Engineer: The target is the EIIB component of a Lactococcus PTS transporter: MLQIGLFCTTSLSGTILIGLLKEKIKDFEKEIKVMSFPLSEVLMVGKDCDCILLSPQARFNYQKIKKEFSDEKLIMIPAEDFVSDDVSRIAEAIKAKLK

The starting nanobody, numbered sequentially like the target, is: QVQLQESGGGLVQPGGSLRLSCAASGTISNLFYMGWYRQAPGKERELVASIFHNGRTRYAESVEGRFTISRDNVKNTLYLQMNSLKPEDTAMYYCRDAYTDSWGQGTQVTVSS

The predicted pose of the binder on its target:
Amino acid sequence: MLQIGLFCTTSLSGTILIGLLKEKIKDFEKEIKVMSFPLSEVLMVGKDCDCILLSPQARFNYQKIKKEFSDEKLIMIPAEDFVSDDVSRIAEAIKAKLK
Amino acid sequence: QVQLQESGGGLVQPGGSLRLSCAASGTISNLFYMGWYRQAPGKERELVASIFHNGRTRYAESVEGRFTISRDNVKNTLYLQMNSLKPEDTAMYYCRDAYTDSWGQGTQVTVSS
């Protein structure tokens, strides 16, 4: 079982994204749990994640976050993908990290 | 689908102890990452302690060494043992399941002489 954390400011867009991702990856070879957290929790909660998804607002803190976590765990979600109803690019990035 | 109910809060003197409970019901197979949060008046809600499905725990620096999170998988109950309580621990305490983003209603902890 693999853990994915989405770290964002609480918003409707983050809630919608989580639902779309859960559907897109539910047939993945390994069981994956996608969960959301406030961005302020990333340094503590991110340690328990196999993949860390960062909302666009995290760009202001990205260098600090990158110092704490391997690039192999981190996905910085572009603003256009964060609000899109097509999560295919995010899902493929996730699959690449979880090989 | 997961319902959470906290209990065990109350009024306690500084240095005292309380044990909070969070009973989970519903689709309990979804309880993978649970945590205790607290919100003091005028402050943002903060993560106090968390427990992962494999038993790993994390604590906020302000409570490290005083608080212990634990989980009873038979009773599906999350606990927070709070020792050496201080006035700054006064807050509404909430239990959360991160997978379903489910929250309890909260239980008040008040530490005063």
């Amino acid at each position: 079982m693999l853990q994915i954390g989405l770290f964002c400011t609480t918003s409707l867009s983050g809630t919608i994204l989580i639902g779309l991702l859960k559907e897109k990856i539910k047939d993945f070879e390994k069981e994956i749990k996608v969960m959301s957290f406030p961005l302020s929790e990333v340094l503590m909660v991110g340690k328990d994640c196999d993949c860390i998804l960062l909302s666009p607002q995290a760009r202001f803190n990205y260098q600090k976050i990158k110092k704490e976590f391997s690039d192999e765990k981190l996905i910085m979600i572009p603003a256009e993908d964060f609000v899109s109803d097509d999560v295919s690019r995010i899902a493929e990035a996730i699959k690449a990290k979880l090989k | 689908q997961v319902q959470l109910q906290e209990s065990g809060g109350g009024l306690v003197q500084p240095g005292g102890s309380l044990r909070l409970s969070c009973a989970a019901s519903g689709t309990i197979s979804n309880l993978f990452y649970m945590g205790w949060y607290r919100q003091a008046p005028g402050k943002e809600r903060e993560l106090v302690a968390s427990i992962f499905h494999n038993g790993r725990t994390r604590y906020a620096e302000s409570v490290e060494g005083r608080f212990t999170i634990s989980r009873d998988n038979v009773k599906n109950t999350l606990y927070l043992q709070m020792n050496s309580l201080k006035p700054e621990d006064t807050a509404m305490y909430y239990c959360r399941d991160a997978y379903t983003d489910s929250w309890g209603q909260g239980t008040q902890v008040t530490v005063s002489s």

How does it sit?

Analyst: In no position that can be trusted. Every structure and binding effect here is a computational prediction, not a measurement. Each mutant is compared with the template, the best design so far.

Engineer: Is Y59G in CDR2 with Y99R in CDR3 affinity-enhancing, affinity-reducing or neutral?

Analyst: Predicted to be affinity-reducing. Two aromatic rings give way to glycine and a positive charge, but neither design docks reliably, so contacts can't explain it.

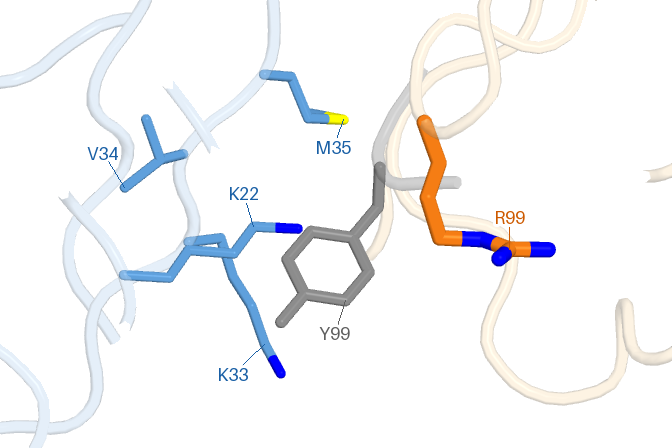
Y99R near target K22, K33, V34 and M35, with the old side chain gray, the new one orange and target residues blue. In every panel, a dashed line is a polar contact in that particular model; the text counts only contacts that most of the models share.

Engineer: Up, down or flat for Y33G in CDR1 with Y59N?

Analyst: Predicted binding goes down. Again two rings are removed, the placement stays uncertain, and the mutations' effects can't be separated.

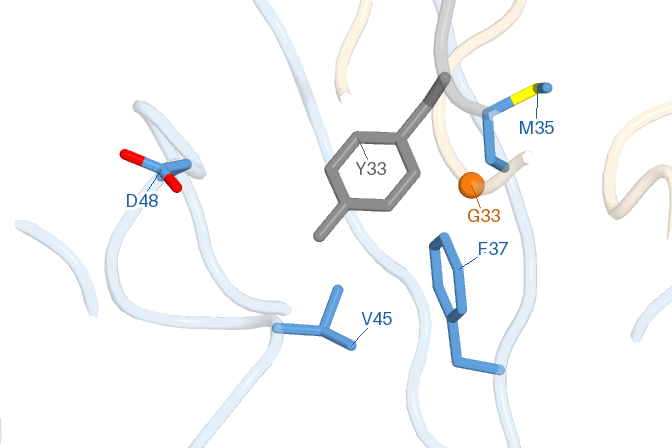
Y33G near target M35, F37, V45 and D48.

Engineer: How does A98S in CDR3 compare with the template?

Analyst: It is expected to bind worse. Serine adds a polar hydroxyl, but there is no dependable structure to show why that hurts.

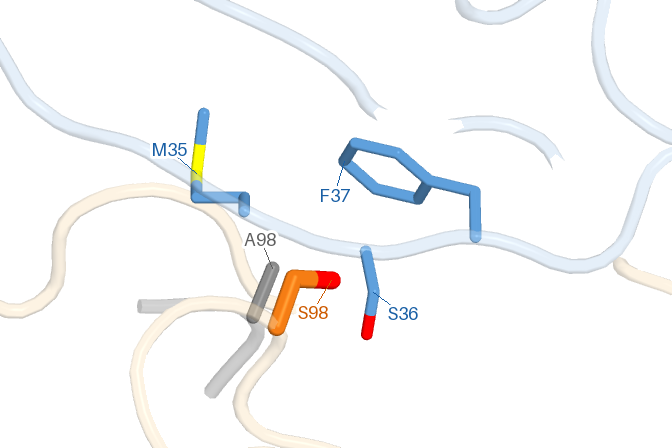
A98S near target M35, S36 and F37.

Engineer: Would R96L with Y99D disrupt binding?

Analyst: Yes, predicted binding suffers. CDR3 loses a positive charge and gains a negative one, and the nanobody remains unsettled.

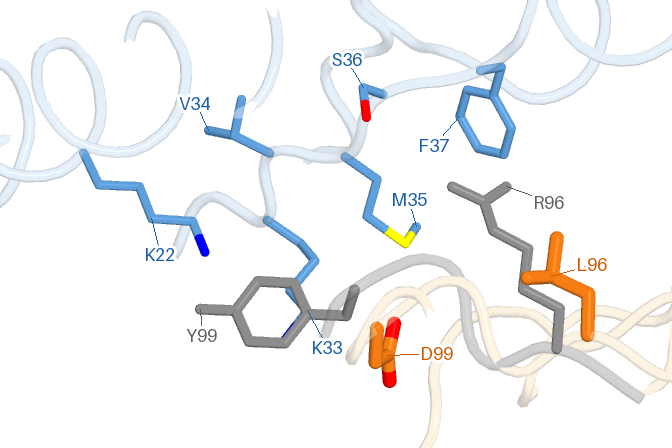
R96L and Y99D near target K22, K33, M35 and S36.

Engineer: Does F52G in CDR2 weaken binding?

Analyst: No, it greatly strengthens predicted binding and becomes the template. A defined complex emerges, although G52 makes no lasting contact. Perhaps the phenylalanine was in the way, or glycine lets the loop adjust.

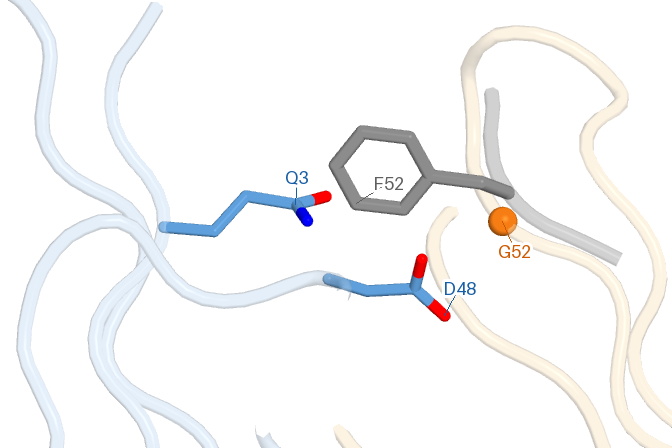
F52G near target Q3 and D48.

Engineer: How should Y33R rank against this template?

Analyst: Far below it in predicted binding. Y33 lies against target M35, F37, V45 and D48, hydrogen-bonding to that aspartate. Arginine could in principle pair with D48, yet the docking becomes unreliable. The mostly hydrophobic patch probably prefers a ring.

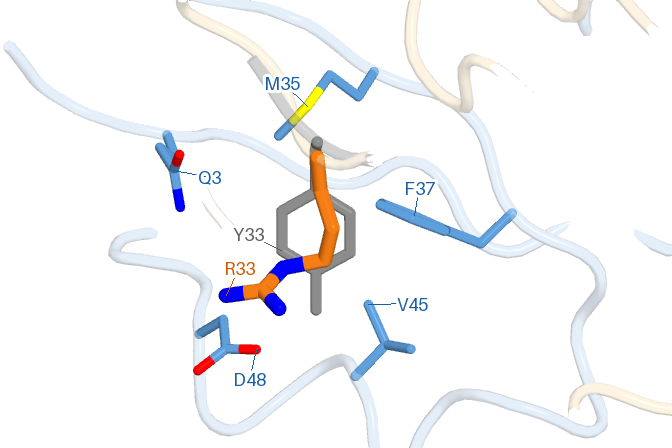
Y33R, overlaid on the earlier pose, near target M35, F37, V45 and D48.

Engineer: How would you classify N30D in CDR1?

Analyst: As affinity-enhancing in the prediction, so it is carried forward. Neither residue steadily touches the target. Elsewhere, a close approach between the like charges of binder R58 and target K47 disappears, but so do hydrogen bonds from binder R96 and A98 to target S36. The cause is unclear.

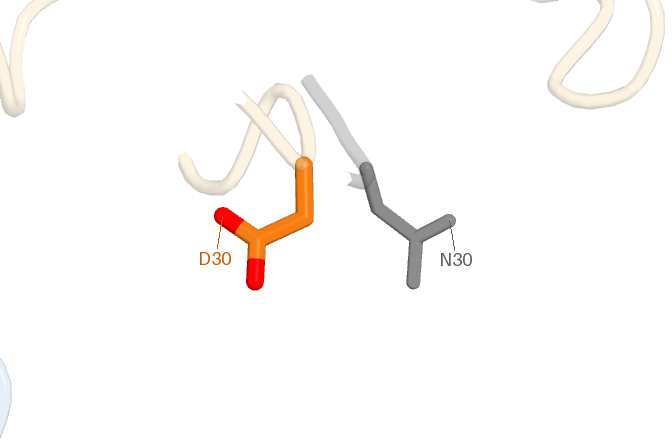
N30D, with no target residue close enough to draw.

Engineer: Up, down or flat for R58Y in CDR2?

Analyst: Down, by prediction. R58 rests on target M44, K47 and D48, forming a salt bridge with D48. Tyrosine hydrogen-bonds to D48 and the M44 backbone, and the S36 bonds return. These apparently don't make up for the lost charge pair and K47 contact.

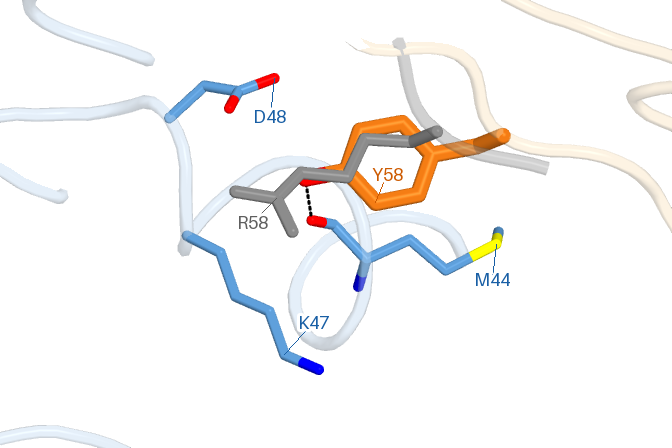
R58Y near target M44, K47 and D48.

Engineer: How does F32N in CDR1 with R58A compare?

Analyst: It is expected to bind far worse, with no clear placement. The mutant gives up both the F32 ring, which leans on target M1 and K33, and the arginine's salt bridge. Either loss could contribute.

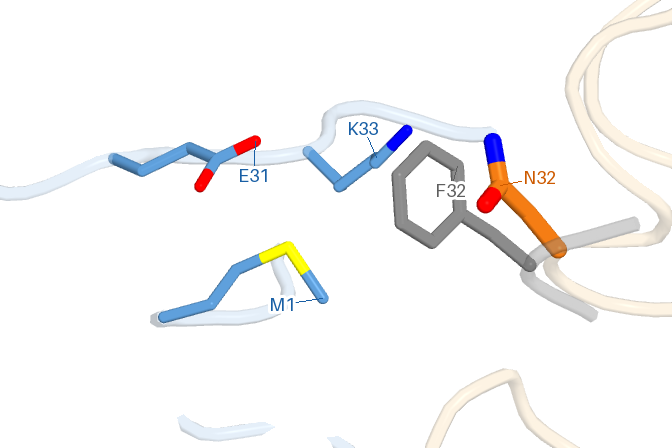
F32N near target M1, E31 and K33.

Engineer: Would Y33D disrupt binding?

Analyst: Yes, severely, in the prediction, and the complex loses definition. Aspartate removes the ring from target M35, F37 and V45, and would probably repel target D48.

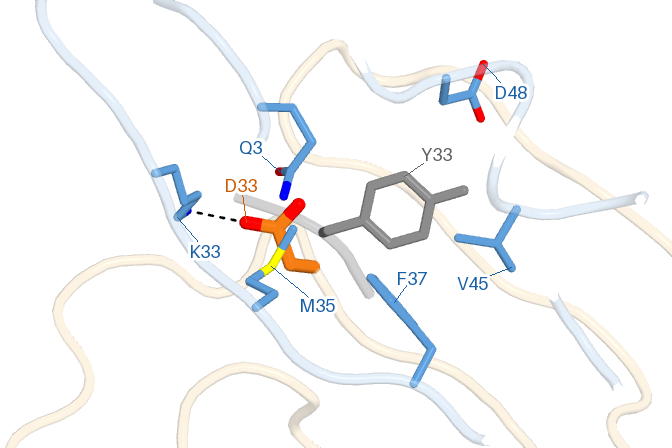
Y33D near target M35, F37, V45 and D48.

Engineer: Does Y33L with R58A weaken binding?

Analyst: No, predicted binding looks about the same, and the template stays. Leucine still meets target M35, F37 and D48, without the V45 contact or the hydrogen bond. Alanine keeps only target M44, while binder R56 now reaches target K47. Hydrophobic packing may suffice in this combination, even without the salt bridge.

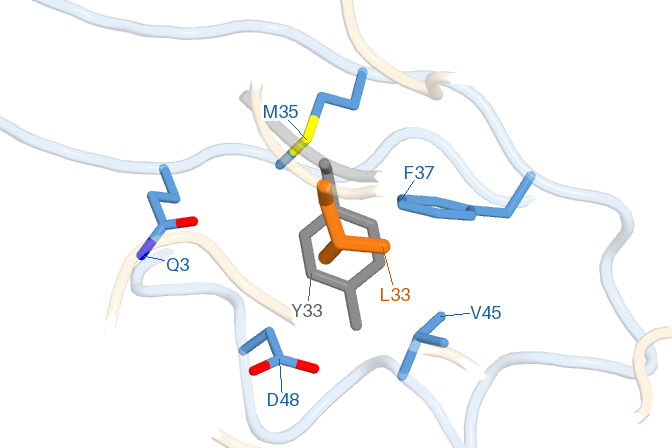
Y33L near target M35, F37, V45 and D48.

Engineer: Where does Y33N rank?

Analyst: Far below the template in predicted binding, with uncertain docking. Asparagine can donate hydrogen bonds, but is probably too short and polar to cover the patch as tyrosine does.

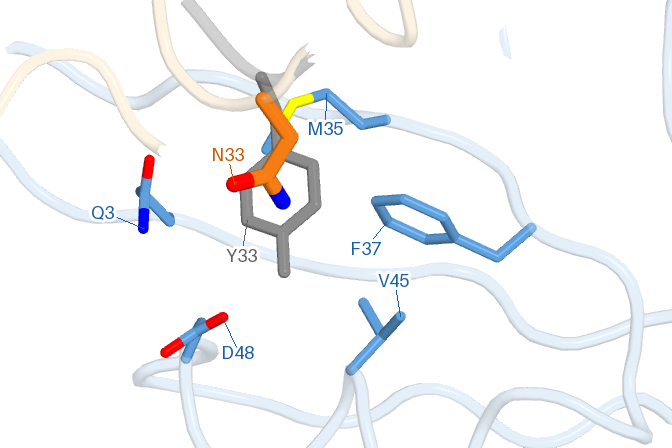
Y33N, overlaid on the earlier pose, near target M35, F37, V45 and D48.

Engineer: How would you classify Y33L with N54G in CDR2?

Analyst: As strongly affinity-reducing in the prediction, with no stable placement. N54 has no persistent target contact to lose. Glycine might loosen its loop, or leucine might fall short in this setting; the pair can't tell us which.

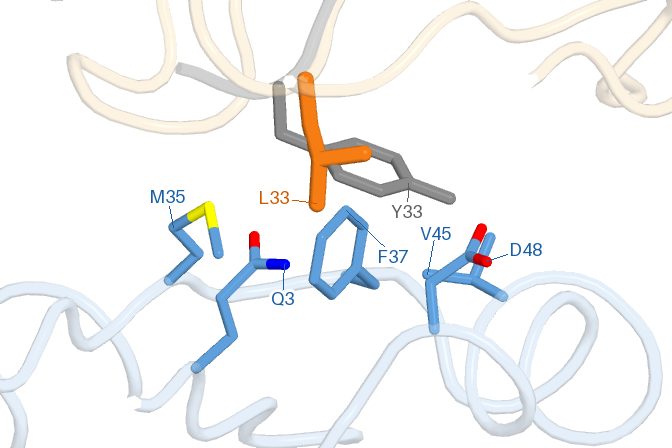
Y33L near target Q3, M35, F37 and D48.

Engineer: Up, down or flat for R96Q?

Analyst: Predicted binding goes sharply down, and the position becomes doubtful. R96 hydrogen-bonds to the backbone of target S36, on a strand. Glutamine is shorter and uncharged, so it may not hold that anchor.

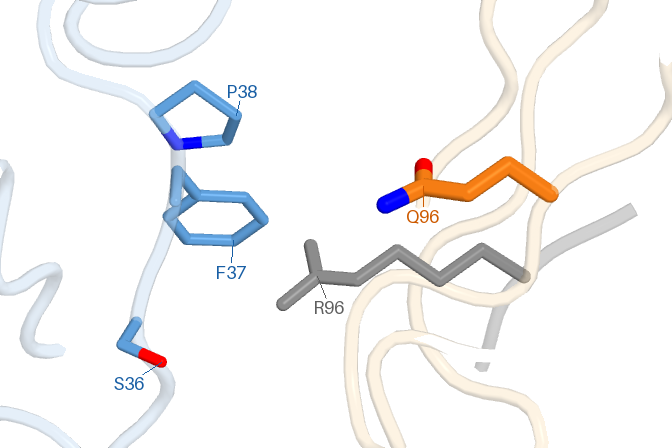
R96Q near target S36, F37 and P38.

Engineer: How does I28D in CDR1 with Y59W compare?

Analyst: It is expected to bind better, and both mutations join the template. Position 28 has no steady contact before or after, and tryptophan, like tyrosine, only grazes target M44. The contacts don't explain the gain or say which mutation provides it.

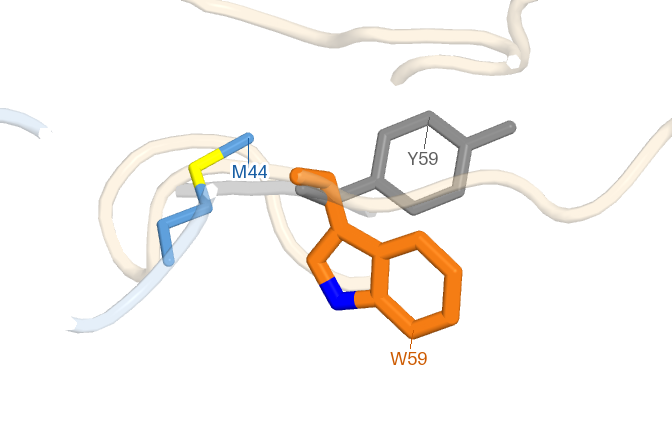
Y59W near target M44.

Engineer: Would R58K with W59I disrupt binding?

Analyst: Yes, predicted binding drops heavily. Lysine keeps the salt bridge to target D48 and the M44 contact, trading K47 for V45. Isoleucine still brushes M44, and the S36 bonds reappear. So retaining the charge isn't enough here; arginine's shape or the neighboring ring may matter.

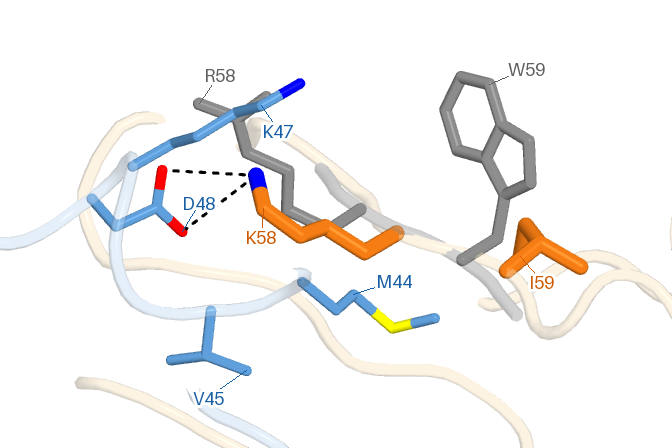
R58K and W59I near target M44, V45, K47 and D48.

Engineer: Does Y33L alone weaken binding?

Analyst: Yes, greatly, in the prediction, and the docking is no longer dependable. Leucine lacks the ring and the hydroxyl that bonds to target D48. Its tolerance alongside R58A, on an earlier template, therefore seems to depend on context.

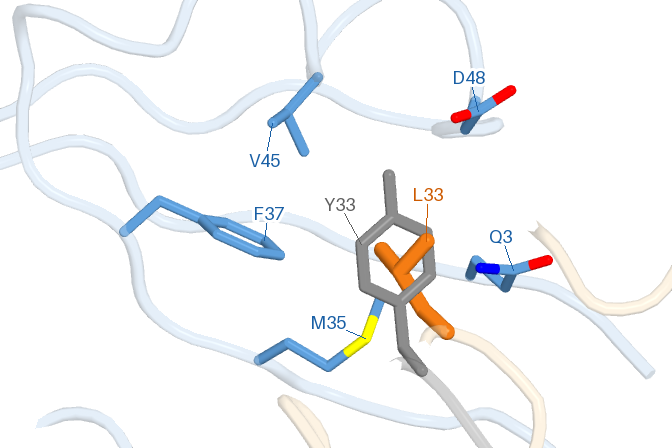
Y33L near target M35, F37, V45 and D48.

Engineer: How should Y99I with D101G in CDR3 rank?

Analyst: Above the template in predicted binding, so both are kept. Y99 touches target K22, K33 and M35, with a backbone hydrogen bond to K22. Isoleucine keeps only K33 and M35. G101 skims target S36, where aspartate had no regular contact, and the S36 bonds from binder R96 and A98 return. The loop may sit better along the strand, but those bonds also appear in poorer mutants, and neither mutation is tested alone.

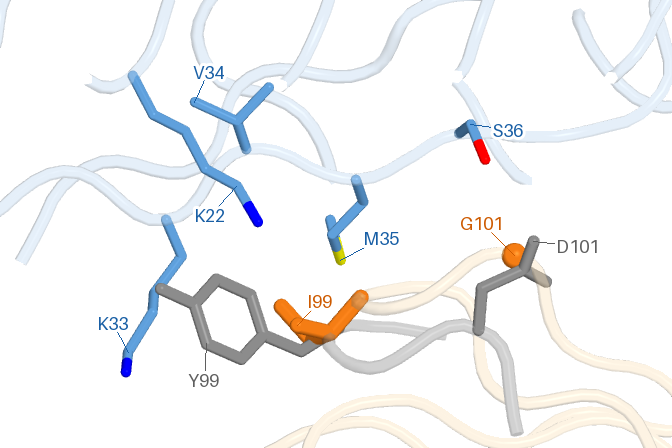
Y99I and D101G near target K22, K33, M35 and S36.

Engineer: Which design is best overall?

Analyst: That one, carrying I28D, N30D, F52G, Y59W, Y99I and D101G. It has a well-defined modelled interface and is predicted to bind far better than the start: QVQLQESGGGLVQPGGSLRLSCAASGTDSDLFYMGWYRQAPGKERELVASIGHNGRTRWAESVEGRFTISRDNVKNTLYLQMNSLKPEDTAMYYCRDAITGSWGQGTQVTVSS

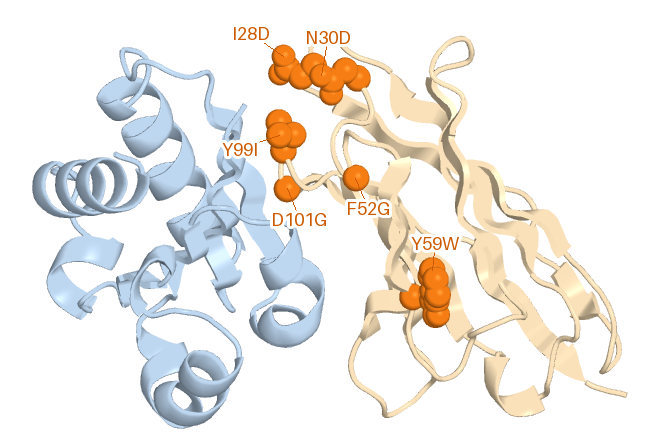
The final complex, with the target pale blue, the binder pale orange and side chains that differ from the start as orange spheres.

Engineer: What does this target want from a binder?

Analyst: The predictions favor covering its strand from K33 to P38 and the helical face from E41 to D48. Binder Y33 is central, with a ring for target M35, F37 and V45 and a hydroxyl for D48. Arginine is favored at binder 58, pairing with D48, and at 96, bonding to target S36. Small A98 lies against target M35 and F37 and bonds backbone to backbone with S36, while hydrophobic F32 and I99 cover target K33 and M35.

Around these, binder H53 meets target M1, framework Y37 hydrogen-bonds to target E41, and framework L47 rests on target E41 and M44. Those positions go untested.

The predictions favor glycine over bulky phenylalanine at binder 52. They argue against charged or small polar residues at 33, glutamine at 96 and tyrosine at 58, and against relying on leucine at 33, which holds up only alongside R58A.